# Substitutions in a minibinder against a bacterial lipase

The target is a bacterial triacylglycerol lipase.

Target sequence: MRSATFLLFLVCFFIRSELMDELTEEEDVFKAGLKLVGLEKGLHLLEDHPAEKDEVVIAIHGVATLGYEWVYPLNKLDTETNIVAFYRWAPVSTSCSTDEAEELIKAINNDLNQYSKIKLIGHSAGGFLVSNILDSIETDRKIEAHIIASPLKGTKPLNELCGYSPLENLKDNVVLYEWRTQKKLDAVYKLMPFDPQIVEIEGSIVTRLPDKYKNNRLGHNWSISWVVDHISKK

Starting binder sequence: NEKEFYNRISALARLGLRQREIYLELEGTEYEEELVDLLRDDALPAMEGDEDIDVKDLVKYFEKVVKKMEKILARK

Co-folded model of the target and the binder:
């Protein structure tokens, strides 16, 4: 191996440092989070494909993400068994998330086919994207899905415009966890006359979240950190 | 009130897109740090709805944050 060639590879590698390193090296969580906000649309692997990891976790943000709410969770999801990915998209009420679900299903089945287990984590509007993926994906691989603080009941405009209806049941290879914030503590839902997180999906495992995460009221965004702490215990 | 919830989510979606546009204009400039400070000081209360912070309407609060971001951009 020629020394100049080896040095060039090292320089290129460090210049293109992993996104996870960029997020963790930034001391200001809001500045780190803006790196996620500024990502181009699409699926972003937070680290290079390590050979020893056989599972992938795909994190899917909601409407108006500020990114900060994902910095700690993404780092916590980085384990010896998971490669971490972040899906950047523009959730809008008229998108219906069907094009995005098709894009992610294609990536899961083609670009991520080396991973024997798929984990999906959708927060808020990201839960609609997870729901659409679970409805349409064709794979024999195990899928562990987490839907956090998501208004899966839908709304009359969304249901009418998109033909959306909640999942009724799950395919045999799917385990779904629903994590519901307390409506009165969640700024997104507290003014609603009903809790839009409540749906009946046969086989789903439902948890109502507690009122606090550490010293914080457990509202819409802190729900991500609480859930990731709970599911990432080693 | 479903229509009102839908309209609020649509408004947040538009504000989020504008926030991203402004960030991409300010990233790497001398104004980036002012933007970061604005988000730390103002945006967190909007998203968490903390009772210790006088946030009555999430959309109105986020609109104010984005308007402050517009003012930073205008000085560029």
């Amino acid at each position: 191996m020629r020394s100049a060639t080896f040095l060039l590879f090292l320089v290129c590698f460090f210049i293109r440092s992993e996104l996870m390193d960029e997020l963790t090296e930034e001391e200001d969580v809001f500045k780190a989070g803006l790196k996620l906000v500024g990502l181009e649309k699409g699926l972003h692997l937070l680290e290079d494909h390590p050979a020893e990891k056989d599972e992938v976790v795909i994190a899917i943000h909601g409407v108006a993400t500020l990114g900060y709410e994902w910095v700690y969770p993404l780092n916590k999801l980085d384990t010896e068994t998971n490669i971490v990915a972040f899906y950047r998209w523009a959730p809008v009420s008229t998108s219906c998330s069907t094009d995005e679900a098709e894009e992610l299903i294609k990536a899961i089945n083609n670009d991520l086919n080396q991973y024997s287990k798929i984990k999906l984590i959708g927060h808020s509007a990201g839960g609609f994207l997870v729901s659409n993926i679970l409805d349409s994906i064709e794979t024999d691989r195990k899928i562990e899905a987490h839907i956090i603080a998501s208004p899966l009941k839908g709304t009359k405009p969304l249901n009418e415009l998109c033909g959306y209806s909640p999942l009724e049941n799950l395919k045999d290879n799917v385990v779904l966890y629903e994590w519901r914030t307390q409506k009165k503590l969640d700024a997104v839902y507290k003014l609603m006359p009903f809790d839009p997180q409540i749906v009946e999906i046969e086989g789903s495992i439902v948890t109502r979240l507690p009122d606090k995460y550490k010293n914080n009221r457990l509202g819409h965004n802190w729900s991500i950190s609480w859930v990731v702490d709970h599911i990432s215990k080693k | 009130n479903e229509k009102e919830f839908y309209n609020r989510i649509s408004a947040l979606a538009r504000l989020g897109l504008r926030q991203r546009e402004i960030y991409l204009e300010l990233e790497g400039t001398e104004y980036e740090e002012e933007l970061v400070d604005l988000l730390r000081d103002d945006a967190l209360p909007a998203m968490e709805g903390d009772e210790d912070i006088d946030v009555k309407d999430l959309v109105k609060y986020f609109e104010k944050v984005v308007k402050k971001m517009e003012k930073i951009l205008a000085r560029k």

All structures and binding effects here are model predictions, so experiments might show something different.

## R40G

Q: Our template, the best design so far, is at this point the starting binder. If we introduce R40G, should we expect it to improve?

A: No, expect a decline. In the binder's second helix, R40 forms a salt bridge with target D28 and rests against target F30. Glycine, with no side chain, loses the bridge and only grazes F30. It also tends to destabilize helices, so the cost may come from both the interface and the fold. We keep R40.

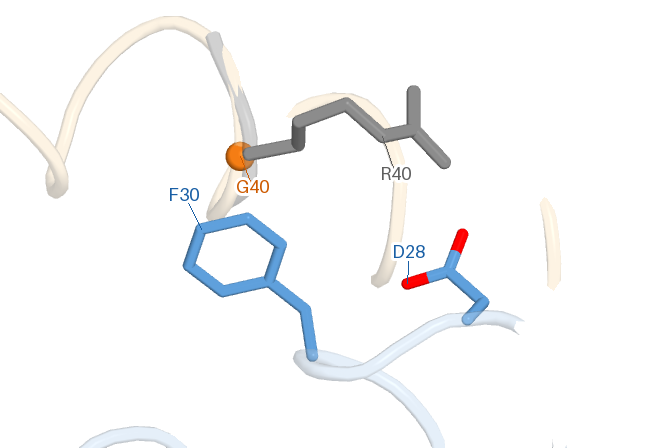
R40G near target D28 and F30, with the old side chain in gray, the new one in orange and target residues in blue. Each close-up shows one of several predicted models, with close polar atoms joined by dashes; a bond that most other predictions lack is treated as absent in the text.

## R40M

Q: Which direction does predicted binding move with R40M?

A: Sharply downward. Methionine preserves the contact with target F30 but cannot pair with D28. Elsewhere, binder Y6 and S10 lose hold of target S93. Both variants at position 40 give up the salt bridge, which suggests that the charge matters and that covering F30 is not enough. The contacts do not clearly explain why methionine fares worse than glycine. The template stands.

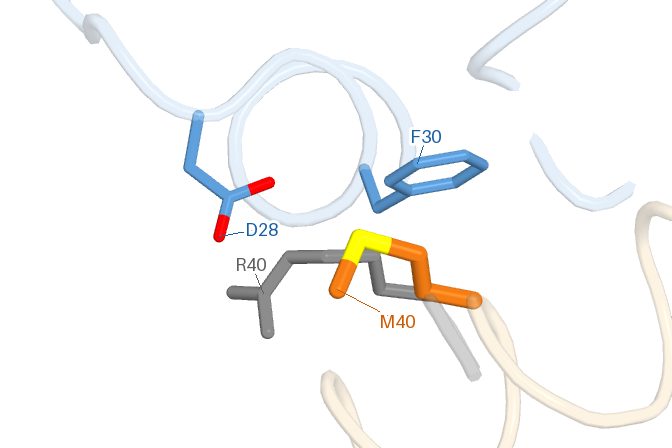
R40M with target D28 and F30.

## Y6R

Q: With Y6R, is binding to the target tightened or loosened?

A: Loosened, by the look of the prediction. Y6, in the binder's first helix, lies against target S93 and P157, whereas arginine keeps only P157. Nearby, binder E2 trades its contact with target F194 for one with K156. A broad aromatic ring probably covers this largely nonpolar patch better than a flexible, charged chain does. Y6 stays.

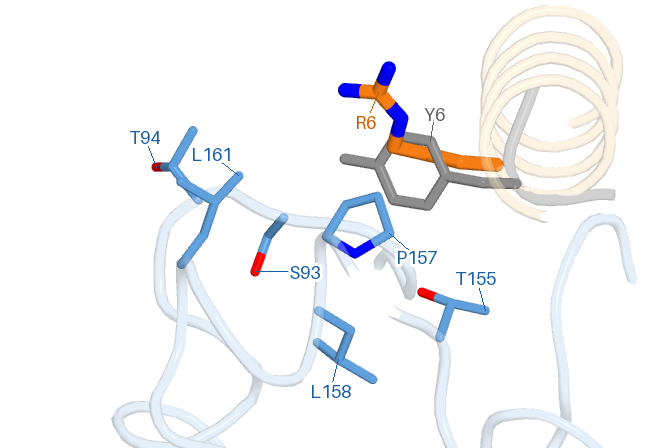
Y6R among target S93, T155, P157 and L158.

## V36D

Q: If you try V36D in the binder, what outcome for binding do you anticipate?

A: A large predicted decline. V36, in the second helix, nestles against target F30 and K31. Aspartate makes only glancing contact with these and with target L34, and it forms no salt bridge with K31. The likely problem is a carboxylate placed beside nonpolar groups, where it sheds water without gaining a partner. We retain valine.

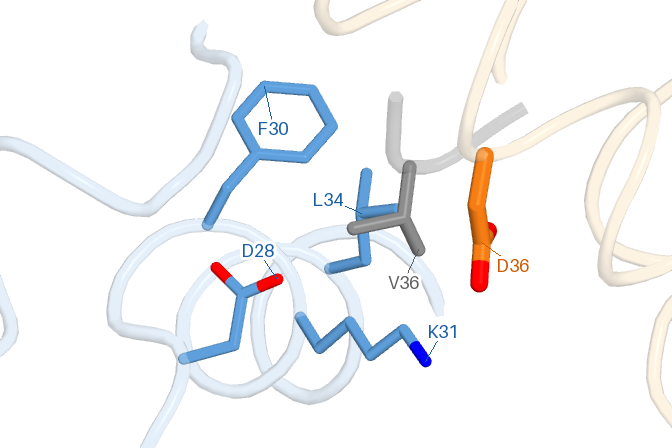
V36D facing target F30, K31 and L34.

## E33D

Q: Should we expect E33D to improve the binder?

A: No, expect no meaningful change. E33, in the second helix, forms a salt bridge with target K31, and aspartate does the same despite being one carbon shorter. The flexible lysine can presumably meet either acid. With no advantage to the variant, the template keeps E33.

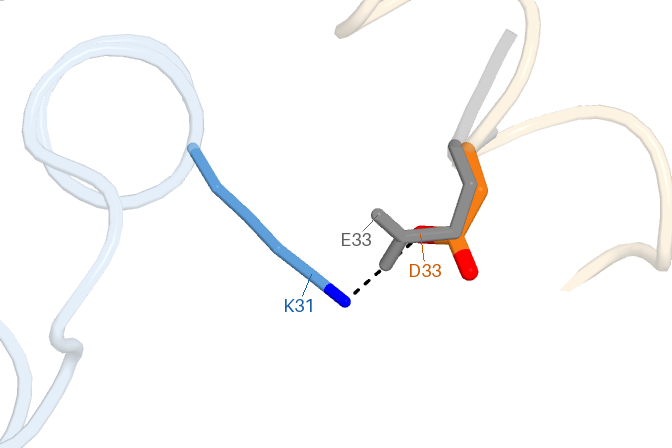
E33D beside target K31.

## E48H

Q: Which way does E48H move predicted binding?

A: Nowhere; it stays about flat. At the end of the binder's second helix, E48 hydrogen-bonds to target Y68 and sits against N221 and W222. Histidine gives up these interactions and merely brushes W222. That so much can go at so little cost suggests that glutamate contributes little net benefit here. The variant is not carried forward.

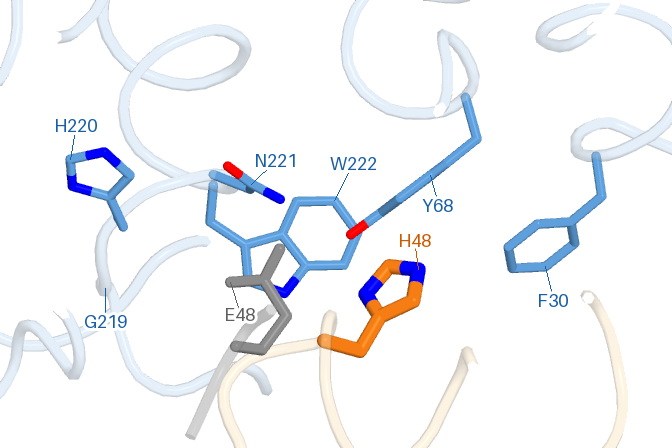
E48H near target Y68, N221 and W222.

## L12Y

Q: Does L12Y tighten or loosen binding?

A: Seemingly neither, in the prediction. L12, in the first helix, hardly reaches target V63 and A64, while the larger tyrosine settles against both. There is apparently room for the ring, but extra contact does not automatically make a better design. The template keeps leucine.

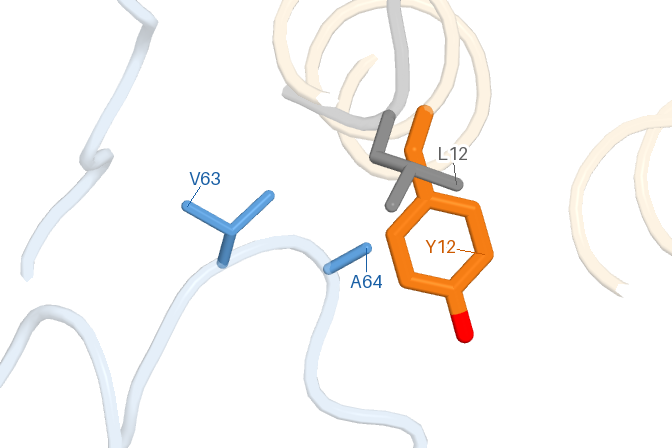
L12Y with target V63 and A64.

## L24F

Q: What would you anticipate for binding if you tried L24F?

A: A steep decline is predicted. L24, in the binder's first helix, fits against target G38, and phenylalanine makes only faint contact there. Because glycine has no side chain, a neighbor can approach the target's backbone closely, and a rigid ring may be the wrong shape to do so. No other contact changes, so the contacts alone hardly account for the size of the drop. L24 remains.

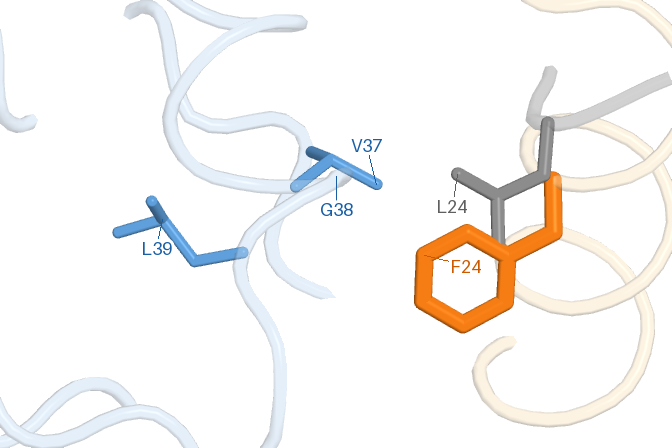
L24F next to target V37, G38 and L39.

## K3E

Q: If we introduce K3E, should we expect a better binder?

A: No, expect much the same. K3, near the start of the first helix, just skims target P157, and glutamate has no lasting contact with the target. Reversing the charge probably matters little because this position lies at the rim of the interface. The template is unchanged.

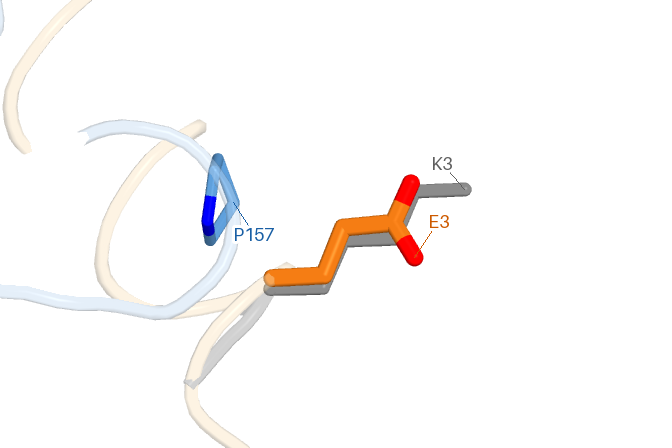
K3E near target P157.

## L58E

Q: In which direction does predicted binding go with L58E?

A: Downward. L58, in the binder's third helix, leans on target A187, while glutamate finds no stable partner on the target. Binder Y6 and S10 also lose target S93, and binder V36 loses target F30. An alanine's methyl group offers nothing to a charge, so this spot likely suits a hydrophobic side chain. We keep L58.

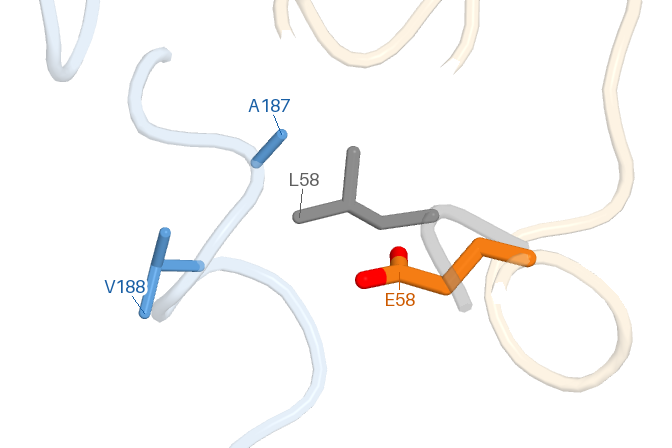
L58E beside target A187 and V188.

## A43L

Q: With A43L, is the binder's hold on the target tightened or loosened?

A: Tightened, by the look of the model. A43, in the second helix, is almost out of reach of target L66. Leucine spans the distance and makes a hydrophobic contact, plausibly filling space that alanine leaves empty.

The binder's following loop also engages. Its E51 backbone hydrogen-bonds to target R217, its D52 forms a salt bridge with target K190, and its I53 meets target A187. Some contacts go, including binder F5 with target P151 and binder Q19 with the backbone of target T65, but these also vanish in the neutral E48H variant and seem dispensable. A43L becomes the template.

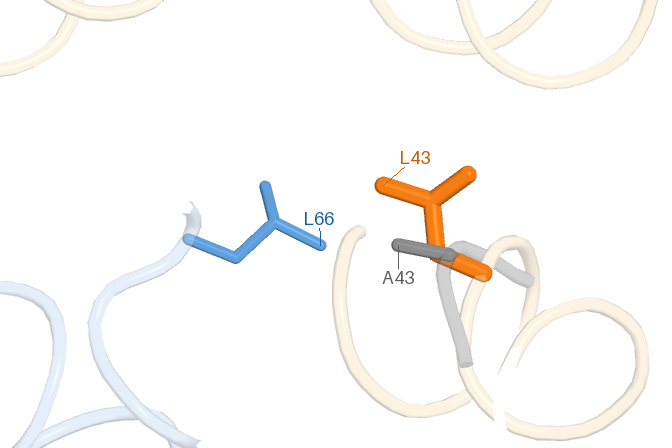
A43L facing target L66.

## E48R

Q: If you try E48R on this new template, what outcome for binding do you anticipate?

A: A predicted decline. In the template, E48 now lies against target Y68 and W222. Arginine keeps both contacts and adds a hydrogen bond from its own backbone to Y68. Binder M47 also gains target L66, and binder D52 forms a salt bridge with target R217.

Against this, binder V36, I53 and K56 lose target K31, A187 and L191, respectively. Those losses may outweigh the gains, though the contacts give no clear explanation. The template remains the A43L design.

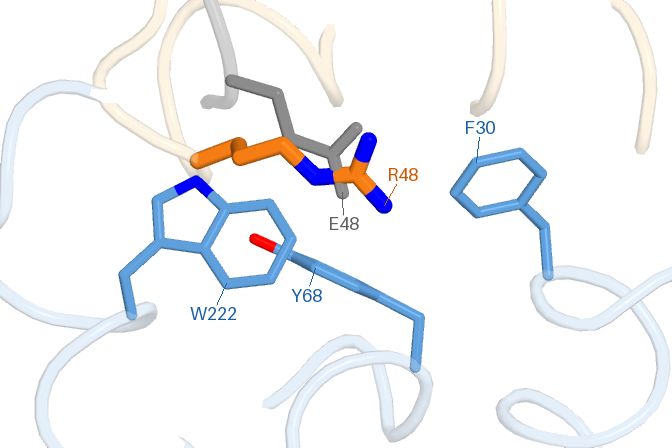
E48R with target F30, Y68 and W222.

## E48K

Q: If we introduce E48K instead, should we expect the binder to improve?

A: Yes, improvement is expected. Where glutamate rests against target Y68 and W222, lysine stays against Y68 and uses its backbone to hydrogen-bond with both. Binder M47 adds its own backbone hydrogen bond to Y68 and a contact with target L66. Binder V36 shifts from target K31 to L34, while binder I53 and F62 lose target A187 and L66, respectively.

Positive charge alone cannot be the reason, since arginine does worse on the same template. Lysine's slimmer tip may let the end of the helix seat more closely, as the backbone bond to W222, absent with arginine, suggests. E48K joins A43L in the template.

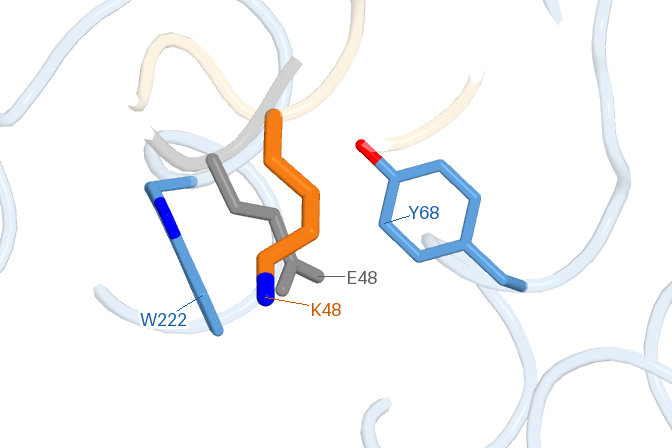
E48K beside target Y68 and W222.

## L17R

Q: Which direction does L17R take predicted binding?

A: Downward. L17, in the first helix, only lightly touches target A90 and V92, and arginine makes firmer contact with A90. Elsewhere, however, binder K48 loses its backbone hydrogen bond to target W222, though it still touches that residue. Binder D52 and L58 also lose target R217 and A187, respectively. A long, charged side chain at this nonpolar spot may nudge the binder out of its preferred position. L17 stays.

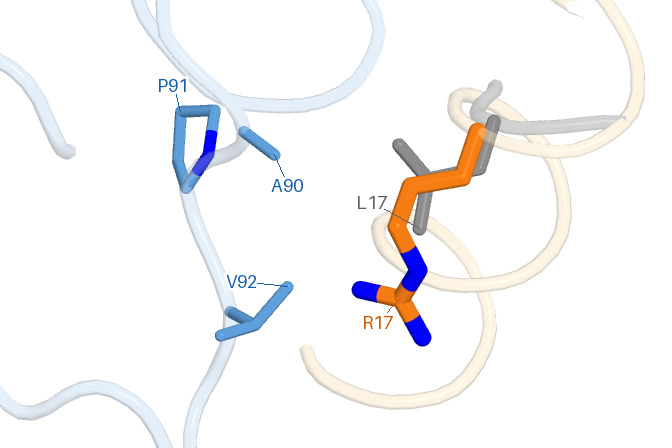
L17R near target A90, P91 and V92.

## D54N

Q: Is binding tightened or loosened with D54N?

A: Seemingly neither, as modelled. D54, in the loop before the binder's third helix, sits against target L191, and so does the similarly shaped asparagine. The charge appears unimportant to this contact. The template keeps D54.

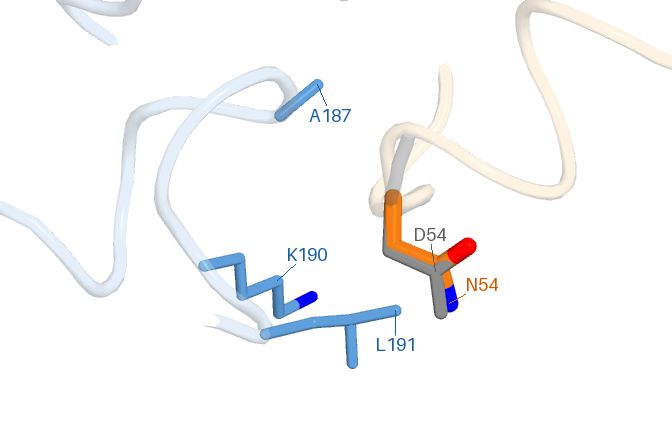
D54N with target A187, K190 and L191.

## The final design

The best design overall carries A43L and E48K, and it is predicted to be a far better binder than the starting design, with a confidently modelled interface.

Final binder sequence: NEKEFYNRISALARLGLRQREIYLELEGTEYEEELVDLLRDDLLPAMKGDEDIDVKDLVKYFEKVVKKMEKILARK

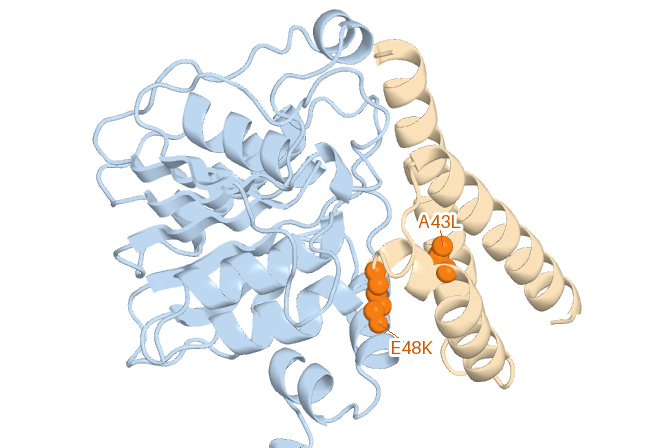
The final complex, with the target in pale blue, the binder in pale orange and the side chains changed by A43L and E48K as orange spheres.

## What this target wants from a binder

Along the binder's second helix, the predictions favor nonpolar side chains facing the target's F30, L34, L66 and Y68. These include valine at 36 and leucine at 43, alongside L39, L44 and M47, which are not varied here. They favor arginine at 40 to pair with target D28, and lysine at 48, where the binder's backbone bonds to target Y68 and W222. Either acid at 33 serves target K31.

In the other helices, they favor tyrosine at 6 against target P157, leucine at 17 near target A90 and V92, leucine at 24 against target G38, and leucine at 58 against target A187. Binder E2, F5, R20, Y23 and D52 also contribute contacts, though their preferences are untested. Positions 3, 12 and 54 tolerate the substitutions tried.

The predictions argue against removing the charge at 40, putting acids at 36 or 58, placing arginine at 6, 17 or 48, and enlarging 24 to phenylalanine. They favor added bulk where a hydrophobic gap seems open, as beside target L66, but more contact alone is no guarantee of a better design.